# Fitting a nanobody to a helical patch on a TPM domain-containing protein

The target is a TPM domain-containing protein from Pseudomonadota, and the sequence used may be just one domain of it.

Target sequence: MEMRRFVKHLLTPGWWVRRAFRWPDRQAIRNAVATSELSHRGEIRFAAEGPLPLSNLLSGQTTRARATQLFDMLGVGNTREASGVLIYVQLVDRRVEILADHGIADRIAPTEWERICREMEVAFAQGDWRRGALEAIERTTQLLTVHFPGRPGNPNELEDSPRFF

Starting nanobody: QVQLQESGGGLVQAGGSLRLSCAASGRTDSIVVMGWFRQAPGTEREFVAAINVSNVRTYYADSVKGRFTISIDKAKNTVYLQMNSLKPEDTAVYYCAAVTMDPGGELYEYWGQGTQVTVSS

Predicted structure:
Amino acid sequence: MEMRRFVKHLLTPGWWVRRAFRWPDRQAIRNAVATSELSHRGEIRFAAEGPLPLSNLLSGQTTRARATQLFDMLGVGNTREASGVLIYVQLVDRRVEILADHGIADRIAPTEWERICREMEVAFAQGDWRRGALEAIERTTQLLTVHFPGRPGNPNELEDSPRFF
Amino acid sequence: QVQLQESGGGLVQAGGSLRLSCAASGRTDSIVVMGWFRQAPGTEREFVAAINVSNVRTYYADSVKGRFTISIDKAKNTVYLQMNSLKPEDTAVYYCAAVTMDPGGELYEYWGQGTQVTVSS
Repeated sequence: MEMRRFVKHLLTPGWWVRRAFRWPDRQAIRNAVATSELSHRGEIRFAAEGPLPLSNLLSGQTTRARATQLFDMLGVGNTREASGVLIYVQLVDRRVEILADHGIADRIAPTEWERICREMEVAFAQGDWRRGALEAIERTTQLLTVHFPGRPGNPNELEDSPRFF
Repeated sequence: QVQLQESGGGLVQAGGSLRLSCAASGRTDSIVVMGWFRQAPGTEREFVAAINVSNVRTYYADSVKGRFTISIDKAKNTVYLQMNSLKPEDTAVYYCAAVTMDPGGELYEYWGQGTQVTVSS
């Protein structure tokens, strides 16, 4: 664990995520997720986090490891077709991870997910939190629509509301 | 701009105690956090303890909580690690680290050369 990363998380206020994603931004993200799920069989969850919890920080938890933990905690795996997708933003590290359940992961090249992550990170470096999130949802939607097109009566199995920590 | 010098390492029997010191020199007024990391052969460097210089809040890895105590003497710009109830698993090179913040809010880290602690069974 880098000492600088440790101090950055300690010194960043817990409320900073609310400054990056204000109420209208959160509603736009919720609406984008809800609209996205009309066109495909995937189930998208969006989560953003400010400083890591202290115990996770002290253990040196990576952004990917945290994303995996949140995937489980938010129940993203609770779909009948293993069709959950988590978009996770670590605001202090300015890192993005996209995790797809196994019903999706084997059919979409990892480089497609990586491209979306890198584009989000570019927007975040410019302070464009809302734009980066919405573009990521749109790009994820395009991938899911091609590989897992929607069908009549497809249930919405995960909550559309984003989570902010 | 900051130099760190560790001292106090050595050989000790399991159950024994050691006190490590880390003296900071140079532009020490910008230091915001000081702490200790350790590295055993064949492992990654791991966090041990840290102290926020301004409010003296302390942080510990679970593996050392209750046995190690970090403290600071601000007048001497020196941080200490009191290590009690030492175990062979505590054998490592112990590194002092400091983080400074410039007026623009940028963070810079500095490391000492390390001091060996060996705990025999």

Numbering runs sequentially along each chain and follows no antibody scheme. All structures and outcomes here are model predictions, with no experimental test behind them.

The starting nanobody sits mainly against the target's N-terminal helix. Its framework residue F37 touches target M1 and M3, while F47 meets target M1, F6 and L58. V33 in CDR1 and V99 in CDR3 both lie against target M3 and V7. In CDR2, A50 touches target F6, and Y59 spans target F6, L10 and L54. Farther along CDR3, L107 covers target R4, V7 and K8, and E109 hydrogen-bonds to the backbone of target M3 and R4.

Each round makes replacements in the nanobody and is compared with the template, the best design up to that point.

## Round 1: V33T+Y59K

With V33T+Y59K, predicted binding is much weaker. V33 and Y59 both cover hydrophobic target side chains, and the variant has no reliable pose. A hydroxyl and a positive charge probably suit that surface poorly, though their effects cannot be separated. The starting design remains the template.

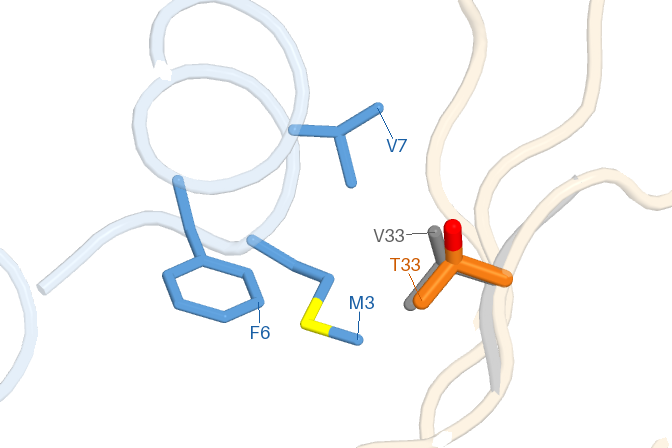
V33T near target M3, F6 and V7, with the variant laid onto the earlier pose (old side chain gray, new one orange, target residues blue). Throughout, dashed lines are the polar contacts of just the one model drawn; some don't hold up in repeat predictions, and the text doesn't count them.

## Round 2: V33L+N52L

V33L+N52L makes predicted binding much stronger. L33 keeps valine's contacts with target M3 and V7 and adds F6. In CDR2, N52 has no lasting contact, whereas L52 reaches target L11. Framework W111 also picks up target M3. Broader coverage of the helix's nonpolar face is the likely explanation, and both leucines enter the template.

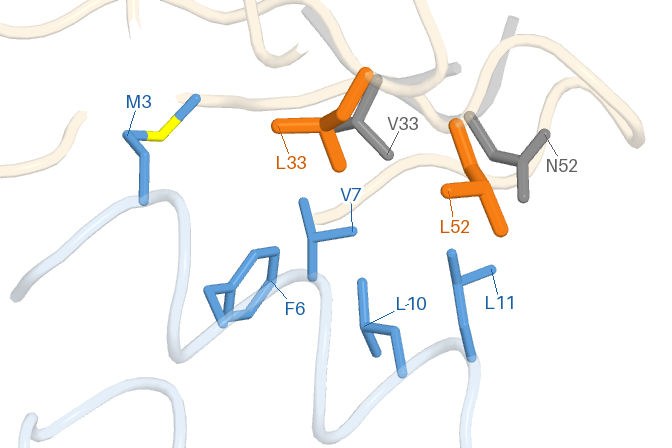
V33L+N52L with target M3, F6, V7, L10 and L11.

## Round 3: V56G+E109F

V56G+E109F is predicted to be helpful. In the template, E109 forms a salt bridge with target R4 but also lies near the like charge of target E2. F109 gives up both interactions and rests against target M3, R4 and V7. Position 56 in CDR2 has no steady contact before or after.

The pose shifts: binder L33 leaves target M3, F6 and V7 for L10, V32 gains target L11, and F47 gains target F6. The ring plausibly drives this, although the glycine could contribute. Both replacements are carried forward.

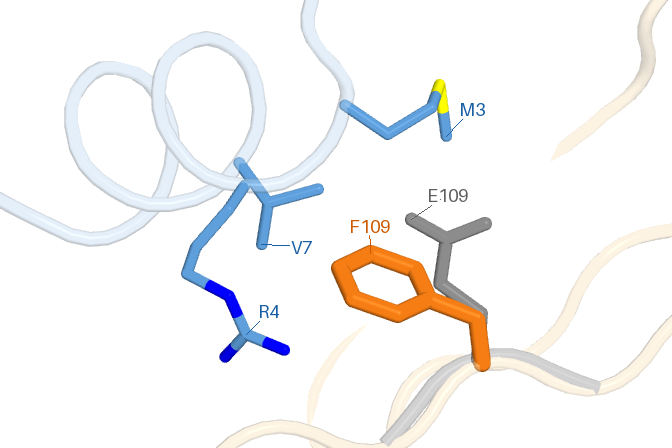
E109F with target M3, R4 and V7, the old binder laid onto the new pose.

## Round 4: R57T+Y59F

Predicted binding is weaker with R57T+Y59F. Y59 in the template hydrogen-bonds to the backbone of target L10 and touches L10 and L54. Lacking the hydroxyl, F59 keeps only the packing against L10. That loss may matter, but so may R57T, even though neither residue at this CDR2 position holds a target contact. The template is unchanged.

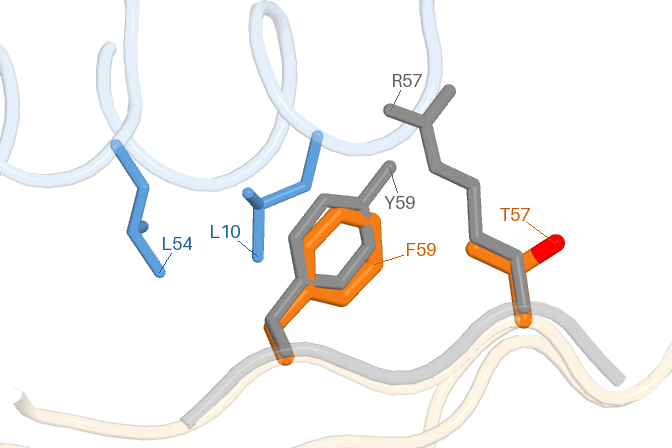
Y59F and R57T with target L10 and L54.

## Round 5: Y59W+V99F+F109I

Y59W+V99F+F109I is predicted to be very harmful. W59 still touches target L10 and L54 but loses the backbone hydrogen bond. F99 adds target M3 to valine's contact with V7, while I109 retains M3 and lets go of R4 and V7. Extra bulk at 59 and 99 apparently does not compensate for the losses, and none of these is kept.

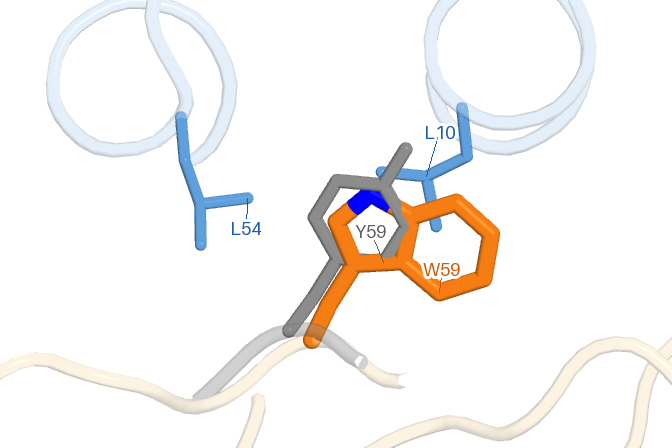
Y59W with target L10 and L54.

## Round 6: L33N+Y59F

L33N+Y59F gives much weaker predicted binding. The pose moves, and both positions come away from target L10: N33 has no stable partner, and F59 touches only target L54. A polar amide is probably a poor substitute for leucine against this nonpolar surface. The template stands.

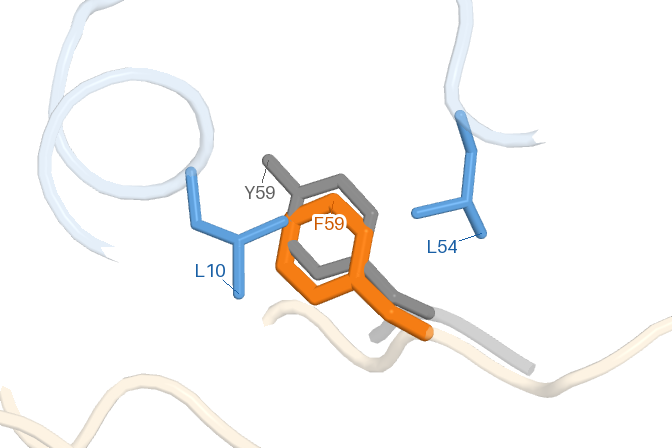
Y59F with target L10 and L54.

## Round 7: Y59G+E106L

Predicted binding falls sharply with Y59G+E106L. Glycine removes the ring that lies on target L10 and L54, and leucine removes the charge with which E106, in CDR3, forms a salt bridge to target R4. No dependable pose emerges, so either loss could be responsible. The pair is discarded.

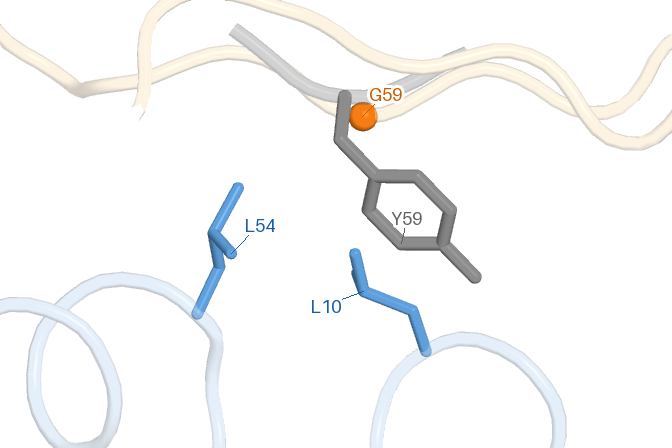
Y59G with target L10 and L54.

## Round 8: E106G+L107I

E106G+L107I is predicted to do substantial harm. G106 cannot pair with target R4 and makes no steady contact. I107 preserves leucine's backbone hydrogen bond to R4, but its side chain meets target K8 instead of V7. Together with round 7, this suggests the salt bridge is valuable, though neither round isolates it. The template stays.

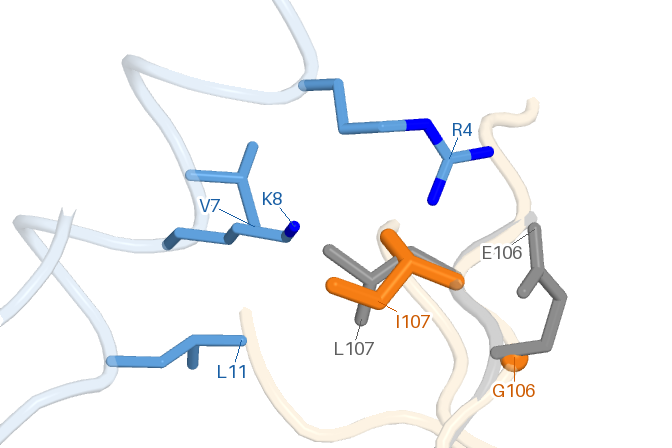
L107I and E106G with target R4, V7, K8 and L11.

## Round 9: L52R+S54R+F109E

For L52R+S54R+F109E, predicted binding is far weaker. R52, like the leucine, only grazes target L10 and L11, and binder position 54 in CDR2 remains without a contact. E109 hydrogen-bonds to the backbone of target M3 and touches M3 and R4, but loses V7.

Binder L33 slides back from target L10 to M3, F6 and V7, while V32 loses target L11 and Y59 loses its hydrogen bond. This reversal suggests that F109 supports the pose adopted in round 3. The variant is dropped.

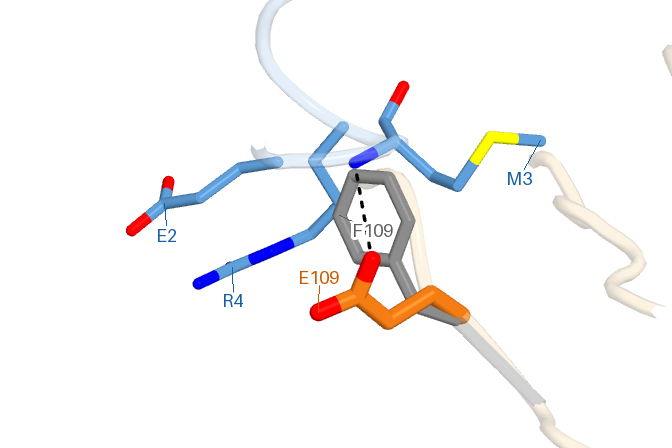
F109E with target E2, M3 and R4, the old binder laid onto the new pose.

## Round 10: V32I+L33F

Enlarging neighboring CDR1 residues with V32I+L33F weakens predicted binding greatly. I32 touches target L11 as valine does, and F33 adds target F6 to L10. However, binder Y59 loses its hydrogen bond to the L10 backbone. The added bulk may disturb the fit, though the contacts hardly explain so large a drop. Neither replacement is retained.

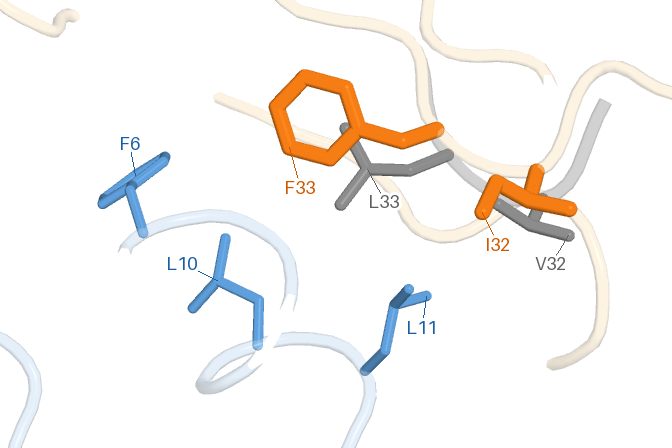
L33F and V32I with target F6, L10 and L11.

## Round 11: G35L+V53I+Y59F

G35L+V53I+Y59F yields stronger predicted binding. In CDR1, L35 brushes target F6 and L10 where glycine has no contact, and L33 gains target V7. Position 53 in CDR2 has no steady partner either way. F59 keeps target L10 but gives up L54 and the hydrogen bond, just as in round 4.

That bond is therefore dispensable in this combination. Leucine may fill space left by glycine, but no single replacement can take the credit. All three join the template.

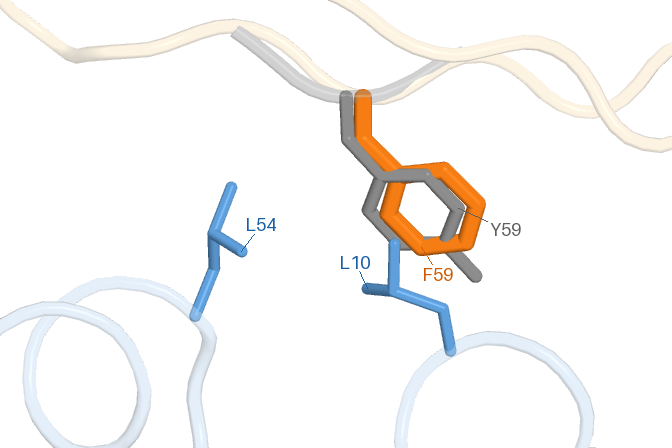
Y59F with target L10 and L54.

## Round 12: L52F+F59I

L52F+F59I is predicted to be harmful. F52 adds target L10 to leucine's contact with L11, and I59 adds target L54 to the ring's contact with L10. These gains do not account for the outcome, and side-chain shape may matter more than the number of neighbors. The template is unchanged.

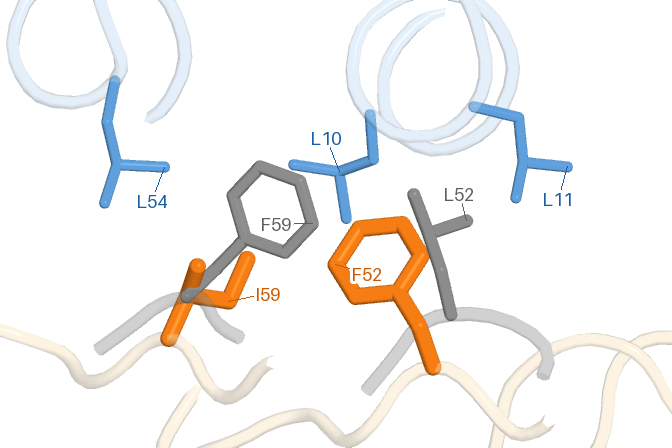
L52F and F59I with target L10, L11 and L54.

## Round 13: V32I+L107D

With V32I+L107D, predicted binding is much weaker. In the template, V32 touches target L11, and L107 lies across target V7, K8 and L11 while its backbone bonds to R4. The variant cannot be placed with confidence. Aspartate would put a charge against V7 and L11, a likely penalty despite K8 nearby, although V32I also features in round 10's decline. Both are set aside.

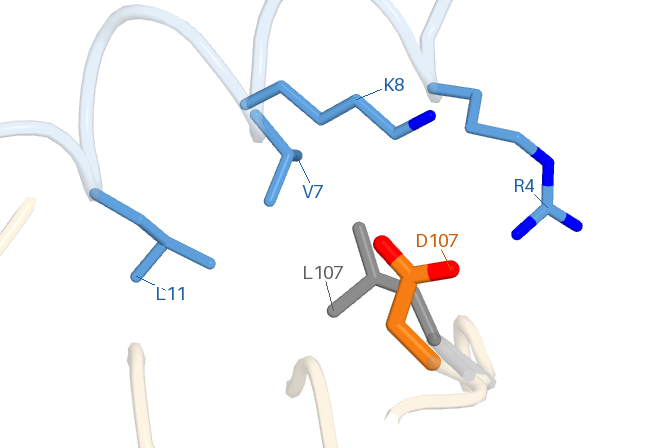
L107D with target R4, V7, K8 and L11, the variant laid onto the earlier pose.

## Round 14: L33V+F59Y+F109E

Restoring starting residues with L33V+F59Y+F109E leaves predicted binding weaker. Y59 recovers target L54 and the hydrogen bond to L10. However, V33 keeps target V7 without L10, and E109 retains only target M3. Elsewhere, binder L35 gains target F6, V99 gains M3, and L52 trades L11 for L10. The lost packing at 33 and 109 probably outweighs these gains, and the template holds.

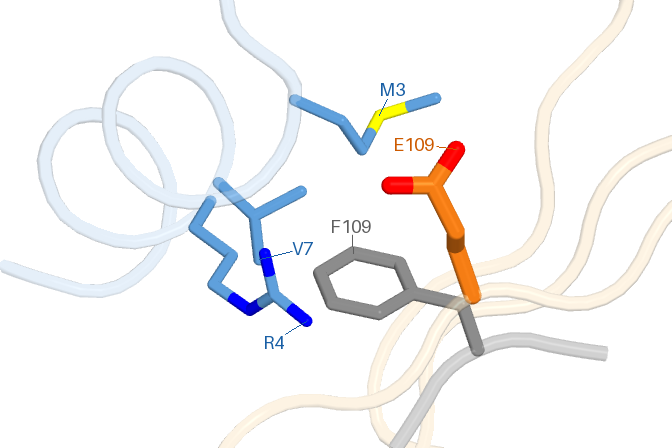
F109E with target M3, R4 and V7.

## Round 15: L107T+F109L

L107T+F109L is predicted to be severely harmful. The template's L107 and F109 together cover target M3, R4, V7, K8 and L11. With smaller side chains at both positions, no convincing pose is found, presumably because CDR3 offers the helix too little nonpolar surface. Neither change is kept.

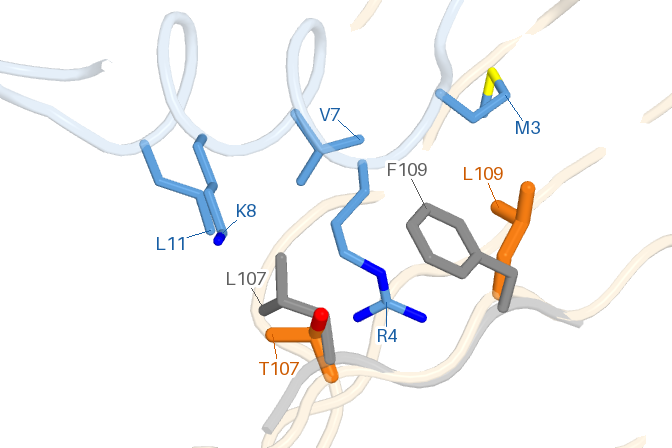
L107T and F109L with target M3, R4, V7, K8 and L11, the variant laid onto the earlier pose.

## Round 16: L33V+E106K+F109W

Predicted binding drops steeply with L33V+E106K+F109W. V33 loses target V7 and L10. K106 replaces the salt bridge to target R4 with a like charge and finds no partner. W109 keeps target M3 and V7 but not R4, and binder L107 loses its backbone bond to R4 as well. Binder F47 gains target L54, seemingly small compensation for releasing the arginine. The template remains.

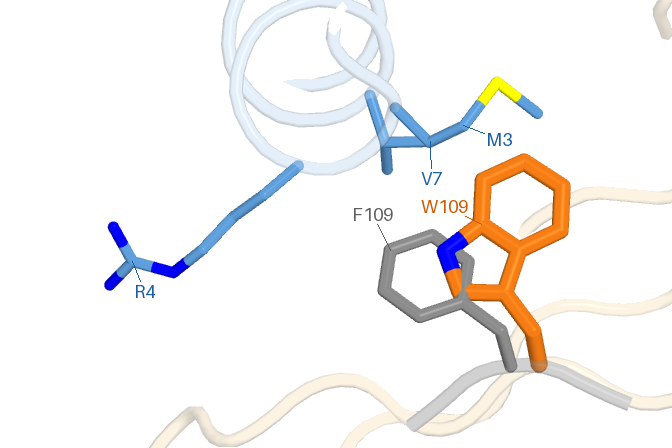
F109W with target M3, R4 and V7.

## Round 17: L52F+F109Y

L52F+F109Y makes predicted binding far weaker. F52 still touches target L11, and Y109 still meets target M3, R4 and V7. The differences lie elsewhere: binder A97 gains target M3, but V32 loses target L11, and both the E106 salt bridge and the L107 backbone bond to target R4 disappear. The added hydroxyl or the larger residue at 52 may nudge the loops out of place. The pair is not adopted.

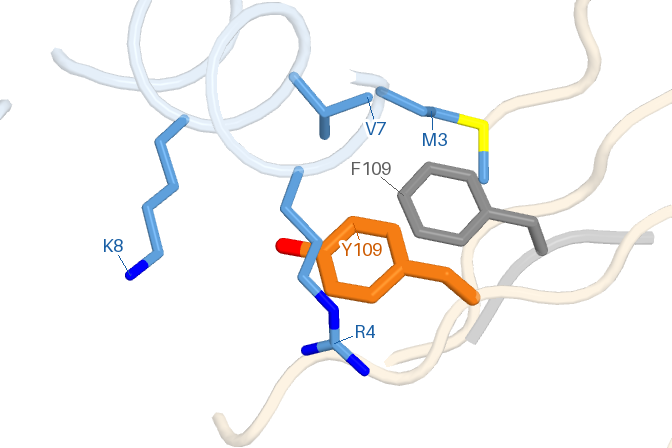
F109Y with target M3, R4, V7 and K8.

## The final design

The best design overall is the template from round 11, carrying V33L+G35L+N52L+V53I+V56G+Y59F+E109F. Its predicted binding is much stronger than that of the starting nanobody, and its interface is modelled with confidence.

Final nanobody: QVQLQESGGGLVQAGGSLRLSCAASGRTDSIVLMLWFRQAPGTEREFVAAILISNGRTFYADSVKGRFTISIDKAKNTVYLQMNSLKPEDTAVYYCAAVTMDPGGELYFYWGQGTQVTVSS

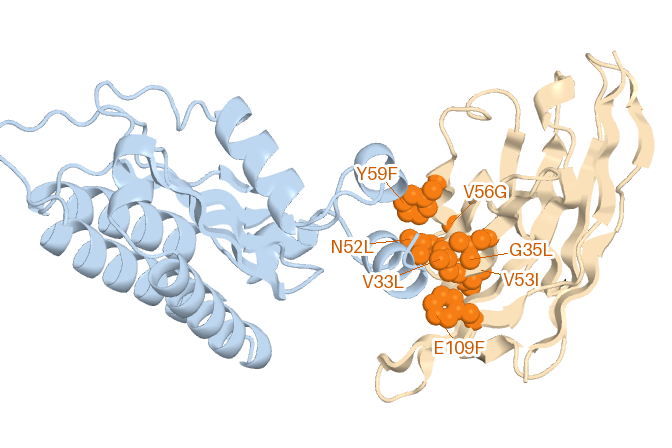
The final complex, with the target pale blue, the binder pale orange and side chains that differ from the start shown as orange spheres.

## What this target wants

The predictions favor close hydrophobic coverage of the helix face formed by target M3, F6, V7, L10 and L11. Binder F37, F109 and W111 surround M3, while F47 covers F6 and nearby L58. Binder L33, V99, L107 and F109 meet V7. L33 and F59 rest on L10, and V32, L52 and L107 on L11. The main polar anchor is target R4, held by an acidic side chain at binder 106 and the backbone of 107.

The favored side chains are leucine at binder 33, 52 and 107, phenylalanine at 109, and phenylalanine or tyrosine at 59. L35, I53 and G56 come with improved designs, but their individual value is unknown.

Since every round combines replacements, the cautions are inferences too. The predictions argue against polar or charged residues at 33, 52 and 107, and against removing or reversing the charge at 106. They also discourage extra bulk for its own sake: designs with isoleucine at 32, phenylalanine at 33, 52 or 99, or a larger ring at 59 or 109 all have weaker predicted binding, even where they gain contacts.